# Reading the interface between a minibinder and a DUF3006 protein

The starting design was a 92-residue minibinder, modelled against a DUF3006 domain-containing protein from Bacillaceae.

Target sequence: MAEKAVLDRIEDGKHAVLLIGDEEKEKIIPSSELPEGSKEGMWFQVDLEDSKIVKISIDQAETKKREKRISDKMAKLKKKKGGKF

Starting design: MYVEYDDKFMTRRNALRELAEEGYTILRRAKNSIVALREEDGKKVLAAVLDAGGSGPAMFAIMRFHDVTDDDIQDIADAVAAIDDDDDDDDQ

A model of the two together, with the target as the first chain:
């Protein structure tokens, strides 16, 4: 089953902490299992079997989509202040 | 007024920790946003913490407004609340 996840942090360069799904369940995996180019704050798709990650891939499109959503909120905020920013 | 924004997404826990470490006082805490205030050298800095939205884990970014007046604080807090009311909540 595919779920959306984010990379919250990497500890000691060895352990990647992921938050998975709407419930934000924390899963820890070796950082070596991350796809090349992974960075904190990126979005991922993960496949789970029996609560274990069996596949993980970077979701650049989702990351950019989320950046756009925040940019839209910032634009609304600037508009209410008359665009002073 | 000077506005500062980093391209850093963080969990709610990490955002709150960063605000606490920098000396912010939470003015409002809502599902999709946080508004906090601190003083630096007699000048006020307002943090608006905004949810990226969508399904999946919640991730936030912090937008900082430097040299805000009391009127600015109220206006920005009201604007953030209005954005929360337009909530694009996930379609679960």
């Amino acid at each position: 089953m595919a779920e959306k996840a984010v990379l919250d942090r990497i500890e000691d360069g060895k352990h990647a902490v992921l938050l998975i799904g709407d419930e934000e369940k924390e899963k820890i995996i070796p950082s070596s299992e991350l796809p090349e180019g992974s960075k904190e704050g990126m979005w991922f798709q993960v496949d789970l079997e029996d609560s274990k990650i069996v596949k993980i891939s970077i979701d650049q499109a989702e990351t950019k989509k989320r950046e756009k959503r925040i940019s839209d909120k910032m634009a609304k905020l600037k508009k209410k202040k008359g665009g002073k920013f | 007024m000077y506005v500062e924004y980093d391209d850093k997404f963080m969990t709610r826990r990490n955002a709150l920790r960063e605000l606490a470490e920098e000396g912010y006082t939470i003015l409002r805490r809502a599902k999709n946003s946080i508004v906090a205030l601190r003083e630096e050298d007699g000048k006020k800095v307002l943090a608006a913490v905004l949810d990226a939205g969508g399904s999946g884990p919640a991730m936030f970014a912090i937008m900082r407004f430097h040299d805000v007046t009391d009127d600015d604080i109220q206006d920005i807090a009201d604007a953030v609340a209005a954005i929360d009311d337009d909530d694009d909540d996930d379609d679960q």

The binder's strands and second helix lay along a helical stretch of the target, where hydrophobic Ile70, Met74 and Leu77 sat among lysines and arginines. A binder loop spanning Asp51 to Met59 reached across to the target's strands around Val6, Leu19 and Trp43.

All structures and outcomes here came from computation rather than measurement. Each variant was compared with the reference, the best design up to that point.

## Along the target's helical face

The swap p.Ala79Asp replaced a small side chain in the binder's second helix that rested against target Lys80. Predicted binding was essentially unchanged. Asp79 formed a salt bridge with target Lys81 while binder Asp72 lost its own, suggesting an even trade. The starting design remained the reference.

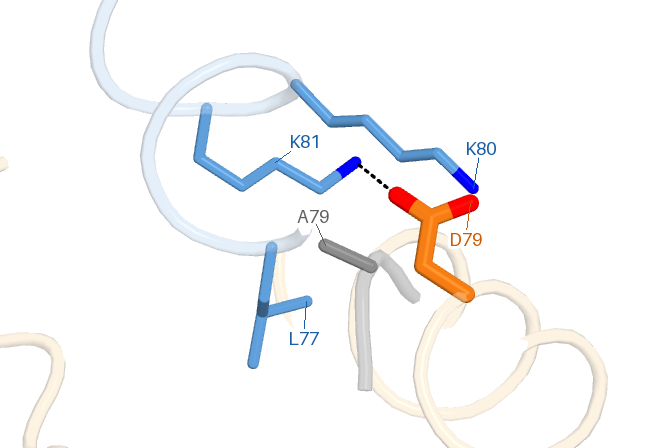
The p.Ala79Asp swap, with the old side chain gray, the new one orange, and target Leu77, Lys80 and Lys81 blue. Only one of the repeated predictions is pictured each time, with dashes for its possible hydrogen bonds; a bond that most other predictions lack is treated as absent in the text.

In a binder loop, p.Phe9Leu removed an aromatic ring that touched target Gly41, Arg66, Glu67 and Ile70. Predicted affinity rose, and this variant became the reference. Leu9 settled against target Trp43, Glu67 and Ile70, so a smaller hydrophobic group may have fitted better between strand and helix.

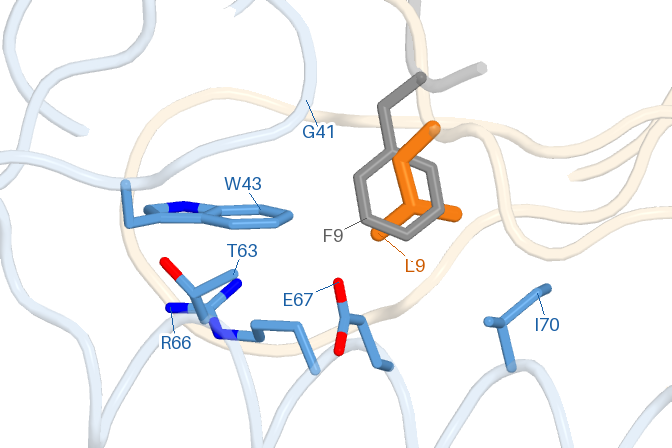
The p.Phe9Leu swap among target Gly41, Trp43, Arg66, Glu67 and Ile70.

The variant p.Phe65Pro/p.Asp75Ala changed a strand residue lying on target Leu77 and a helix residue that now had no stable target contact. It underperformed heavily in silico. Pro65 made no lasting contact, and Ala75 only grazed target Lys81. Proline lacks a backbone amide hydrogen and may have disturbed the sheet, although neither swap was tested alone.

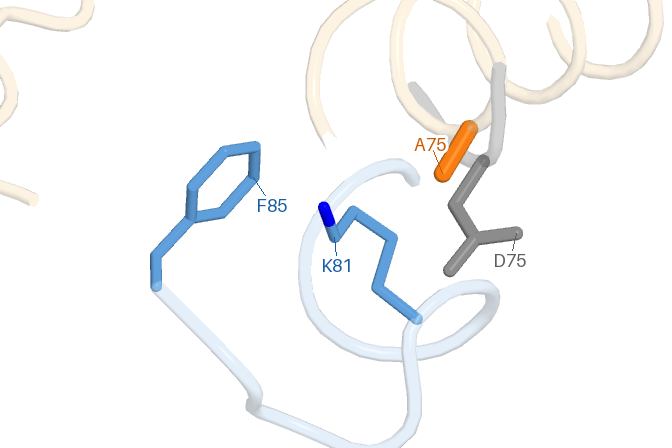
The p.Asp75Ala swap near target Lys81 and Phe85.

Two loop residues changed in p.Asp51Ser/p.Ser55Lys. Binder Asp51 had formed a salt bridge with target Lys73, and Ser55 a hydrogen bond with target Lys4. Predicted affinity held about level, so the reference stayed. Both interactions disappeared, but backbone hydrogen bonds to target Lys73 and Arg66 survived and perhaps mattered more.

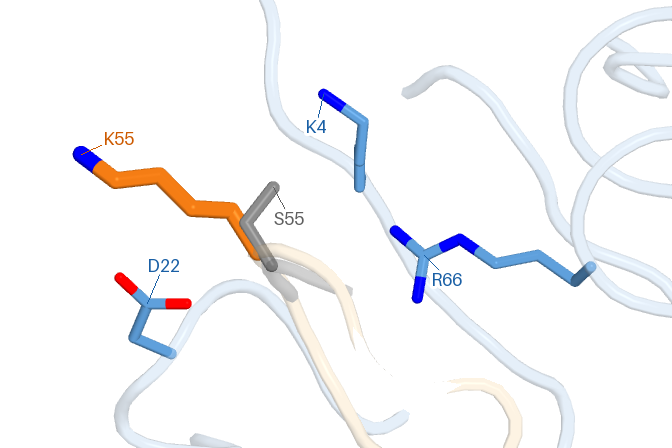
The p.Ser55Lys swap with target Lys4, Asp22 and Arg66.

With p.Met1Phe/p.Ala52Gln, the swaps fell on the binder's N-terminus, against target Lys81, and a loop alanine contacting target Arg66 and Arg69. This variant was predicted to bind worse. Phe1 found no stable partner. Gln52 reached target Trp43 and Ile70 while binder Leu9 lost both, suggesting competition for the same space.

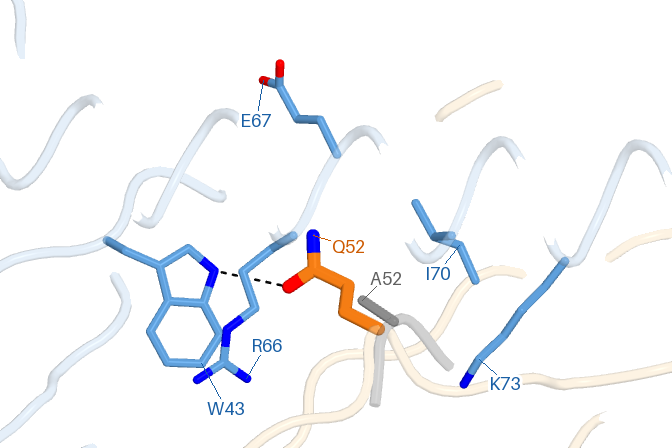
The p.Ala52Gln swap beside target Trp43, Arg66 and Ile70.

The pair p.Met63Asp/p.Ile76Thr replaced a strand methionine touching target Met74, Leu77 and Lys78, and a helix isoleucine touching target Lys81. Predicted binding barely moved, and neither swap was kept. Thr76 made only glancing contacts, but Asp63 still touched target Met74 and formed a salt bridge with Lys78, possibly offsetting the lost packing.

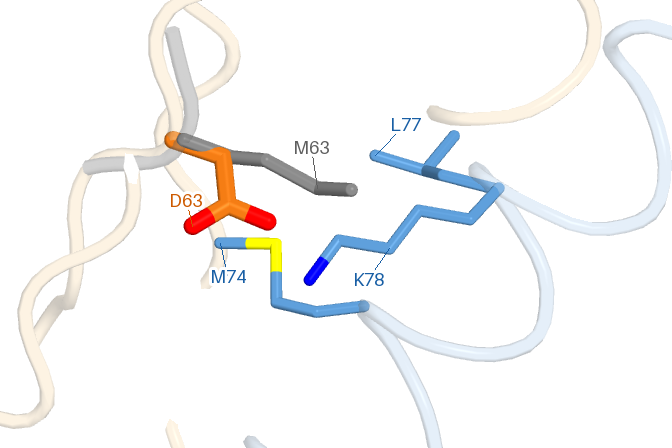
The p.Met63Asp swap facing target Met74, Leu77 and Lys78.

## Around target Arg69

In p.Gly54Pro/p.Thr69Asp, the binder's loop glycine had only brushed target Arg66 and Arg69, while its loop threonine had no regular partner. Predicted affinity fell. Pro54 leaned on target Arg69, and binder Asp69 stayed unengaged. Proline may have restricted a turn that benefited from glycine's flexibility, though the two effects were not separated.

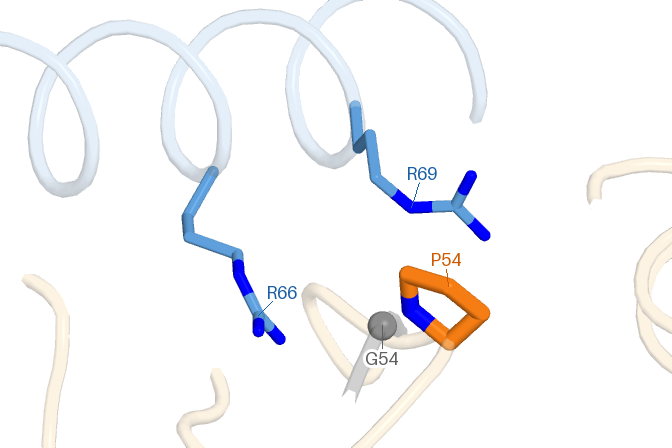
The p.Gly54Pro swap next to target Arg66 and Arg69.

The variant p.Val3Ile/p.Asp90Trp altered a strand residue with no consistent target contact and a tail aspartate salt-bridged to target Arg69. It outperformed the reference in silico, and both swaps were carried forward. Trp90 lay against that arginine, while Ile3 had no stable partner. Aromatic rings pair well with arginine's flat, charged end, a plausible but unisolated source of the gain.

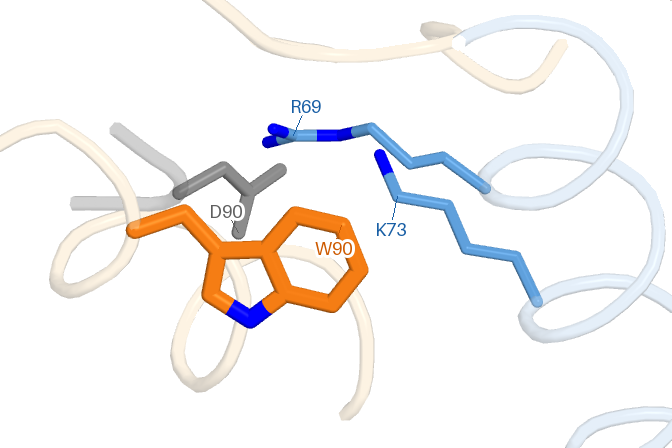
The p.Asp90Trp swap with target Arg69 and Lys73.

## The target's strands and the charged rim

Before p.Asn14Thr/p.Ala82Glu, Asn14 in the binder's first helix hydrogen-bonded to the backbone of target Asp8, and Ala82 in its second helix skimmed target Lys80. Predicted binding was reduced. Thr14 bonded to Asp8 differently, and Glu82 formed a salt bridge with Lys80. Binder Arg17 also approached target Arg9, so repulsion or the lost backbone bond may have outweighed the new pairing.

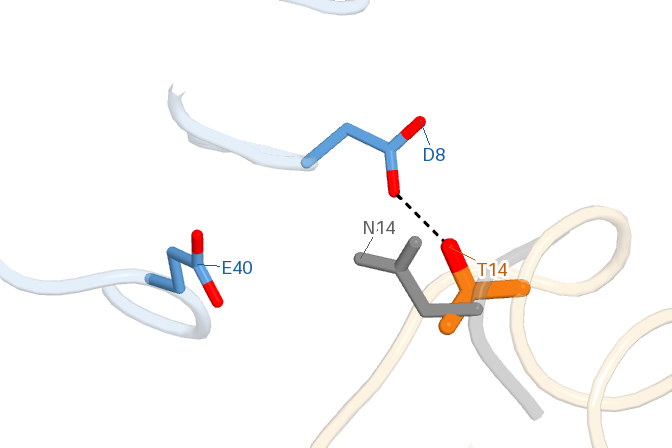
The p.Asn14Thr swap near target Asp8 and Glu40.

The loop variant p.Asp51Ser/p.Met59Ser replaced an aspartate whose backbone bonded to target Lys73 and a methionine nestled against target Val6, Gly41 and Trp43. It underperformed in silico. Ser51 kept the backbone bond, while Ser59 hydrogen-bonded to target Trp43 and Arg66. Those polar contacts were probably a poor substitute for hydrophobic packing.

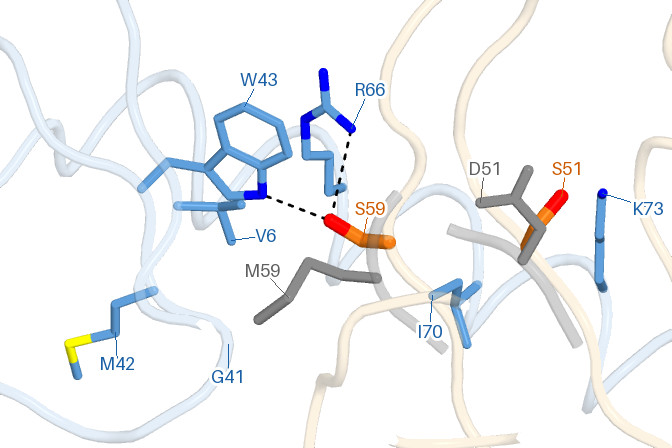
The p.Asp51Ser/p.Met59Ser swaps with target Val6, Trp43, Arg66 and Lys73.

In p.Pro57Ala/p.Asp91Glu, the tail aspartate had no stable partner, whereas the loop proline touched target Lys4, Ala5, Val6, Leu19, Ile20 and Gly21. Predicted affinity fell sharply. Ala57 instead contacted target Glu24, Trp43 and Arg66, and binder Gly56 lost its backbone bond to target Asp22. With Glu91 still unengaged, the likeliest explanation was that the proline had held the loop in place.

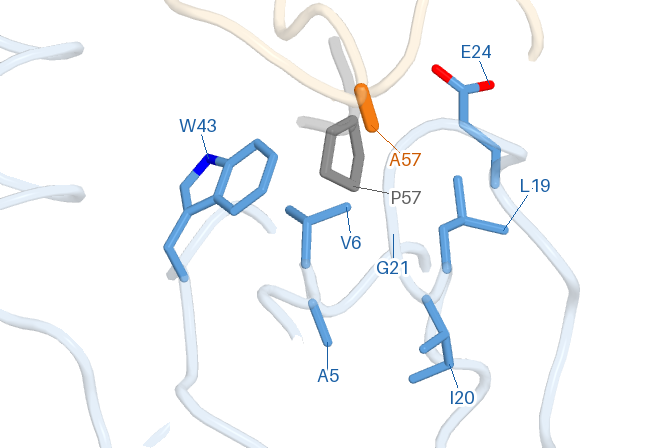
The p.Pro57Ala swap among target Val6, Leu19, Glu24 and Trp43.

The variant p.Asn14Arg/p.Pro57Phe put larger residues in place of that proline and the asparagine bonded to target Asp8. It was predicted to bind far worse. The binder could not be placed reliably, so no contacts could explain the loss.

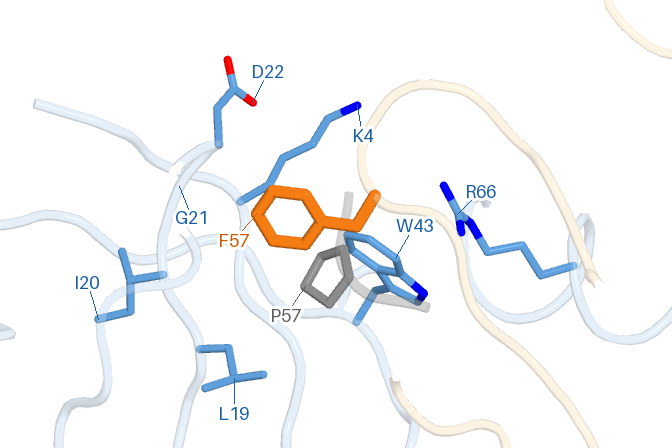
The p.Pro57Phe swap with target Lys4, Leu19, Asp22 and Trp43.

Neither binder residue changed by p.Glu39Thr/p.Asp86Glu, one in a strand and one in the second helix, had a persistent target contact. Predicted binding was improved, making this the new reference. Thr39 remained unengaged, while Glu86 formed a salt bridge with target Lys76. Glutamate's extra methylene may have supplied the reach, although an indirect contribution from Thr39 was possible.

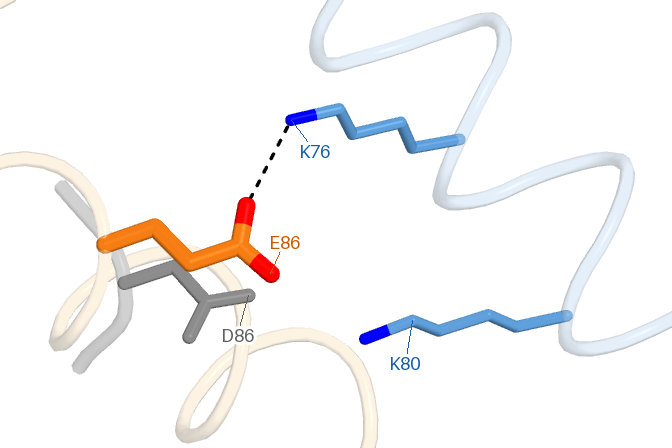
The p.Asp86Glu swap beside target Lys76 and Lys80.

The pair p.Thr11Leu/p.Met59Trp enlarged two loop residues. Binder Thr11 had touched target Leu19 and hydrogen-bonded to Asp8, while binder Met59 covered target Val6, Gly41 and Trp43. Predicted binding was greatly reduced. Both replacements kept the same neighbours, but binder positions 11 and 14 lost their hydrogen bonds to target Asp8. That loss, crowding by tryptophan, or both could have been responsible.

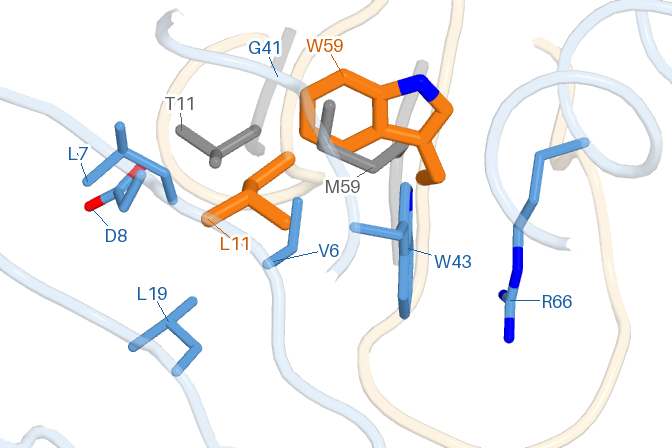
The p.Thr11Leu/p.Met59Trp swaps against target Val6, Asp8, Leu19 and Trp43.

In p.Asp51Ser/p.Ala58Ser, the original loop residues made backbone hydrogen bonds to target Lys73 and Glu24 respectively, and the aspartate also paired with the lysine's charge. Predicted affinity rose, and both swaps joined the reference. The serines preserved the backbone bonds. Elsewhere, binder Arg13 gained a salt bridge with target Asp8, and binder Phe65 met target Phe85. The local contacts did not explain the gain, which may have reflected a subtle repositioning.

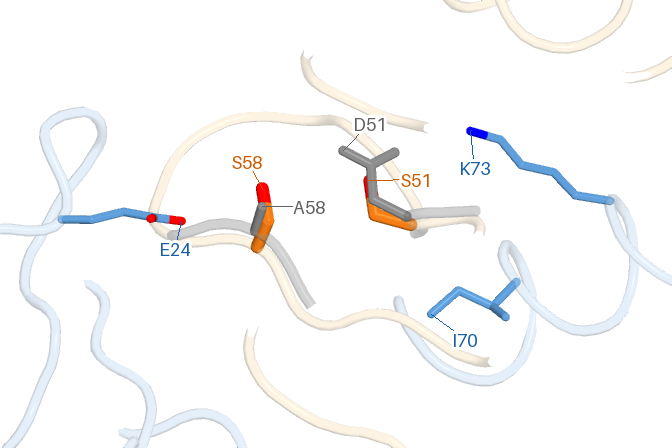
The p.Asp51Ser/p.Ala58Ser swaps with target Glu24, Ile70 and Lys73.

The variant p.Asn32His/p.Met59Ser changed a loop asparagine that grazed target Lys73, along with the methionine on target Val6, Gly41 and Trp43. It was predicted to bind worse. His32 remained peripheral, while Ser59 hydrogen-bonded to target Trp43 and touched Arg66, probably leaving the hydrophobic patch less well covered.

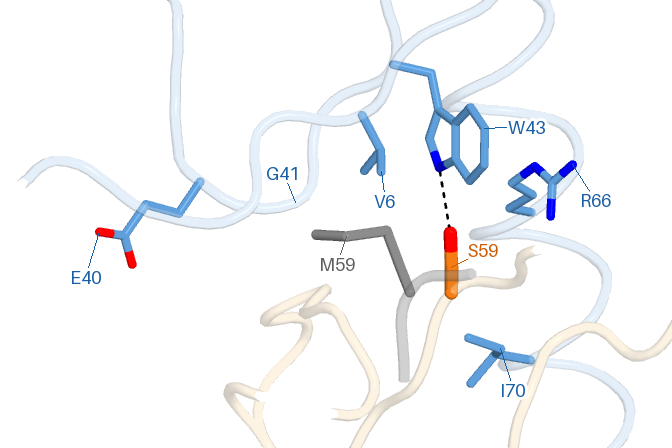
The p.Met59Ser swap near target Val6, Gly41, Trp43 and Arg66.

On its own, p.Met59Ser removed the same methionine from that patch. Predicted affinity fell. Ser59 again contacted target Trp43 and Arg66, and binder Leu9 lost target Ile70, as in both earlier variants carrying this serine. This swap was therefore enough to cause a loss, plausibly because methionine both filled the patch and supported neighbouring packing.

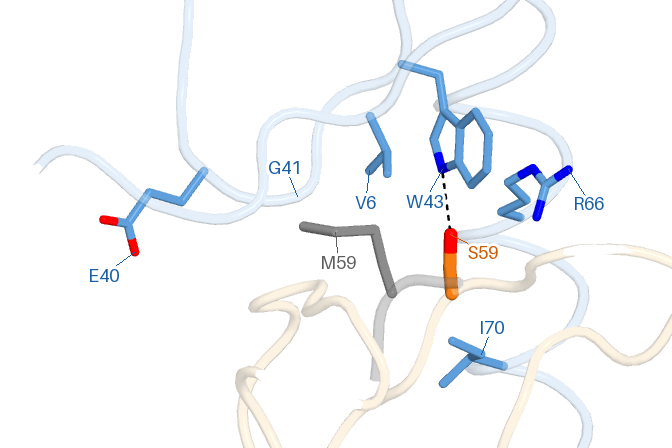
The p.Met59Ser swap with target Val6, Trp43, Arg66 and Ile70.

## The interface as a whole

The best design carried p.Val3Ile/p.Phe9Leu/p.Glu39Thr/p.Asp51Ser/p.Ala58Ser/p.Asp86Glu/p.Asp90Trp. It was predicted to bind far better than the starting design, with a confidently modelled interface.

Final sequence: MYIEYDDKLMTRRNALRELAEEGYTILRRAKNSIVALRTEDGKKVLAAVLSAGGSGPSMFAIMRFHDVTDDDIQDIADAVAAIDDEDDDWDQ

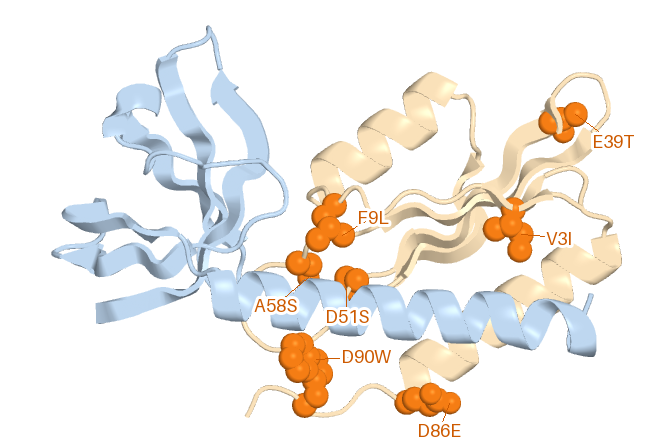
The final complex, with the target pale blue, the binder pale orange and side chains that differ from the start as orange spheres.

Against the target's strands, the predictions favored proline at binder position 57, over target Val6 and Leu19, and methionine at 59, against target Trp43. They also favored keeping binder Thr11 and Asn14 as hydrogen-bonding partners for target Asp8. Of these binder positions, only 59 was tested alone.

Along the target's helical face, the predictions preferred leucine to phenylalanine at binder position 9, with small residues at 52 and 54 and hydrophobic Phe65 against target Leu77. At the positively charged rim, the favored design set binder Glu86 against target Lys76 and binder Trp90 against target Arg69.

The clearest swap to avoid was serine at binder position 59. Paired swaps also argued against replacing Pro57, introducing proline at 54 or 65, or enlarging 11 and 59 together. An added salt bridge did not reliably raise predicted affinity: the predictions favored designs that kept the hydrophobic anchors and the loop's backbone hydrogen bonds while adjusting the contacts around them.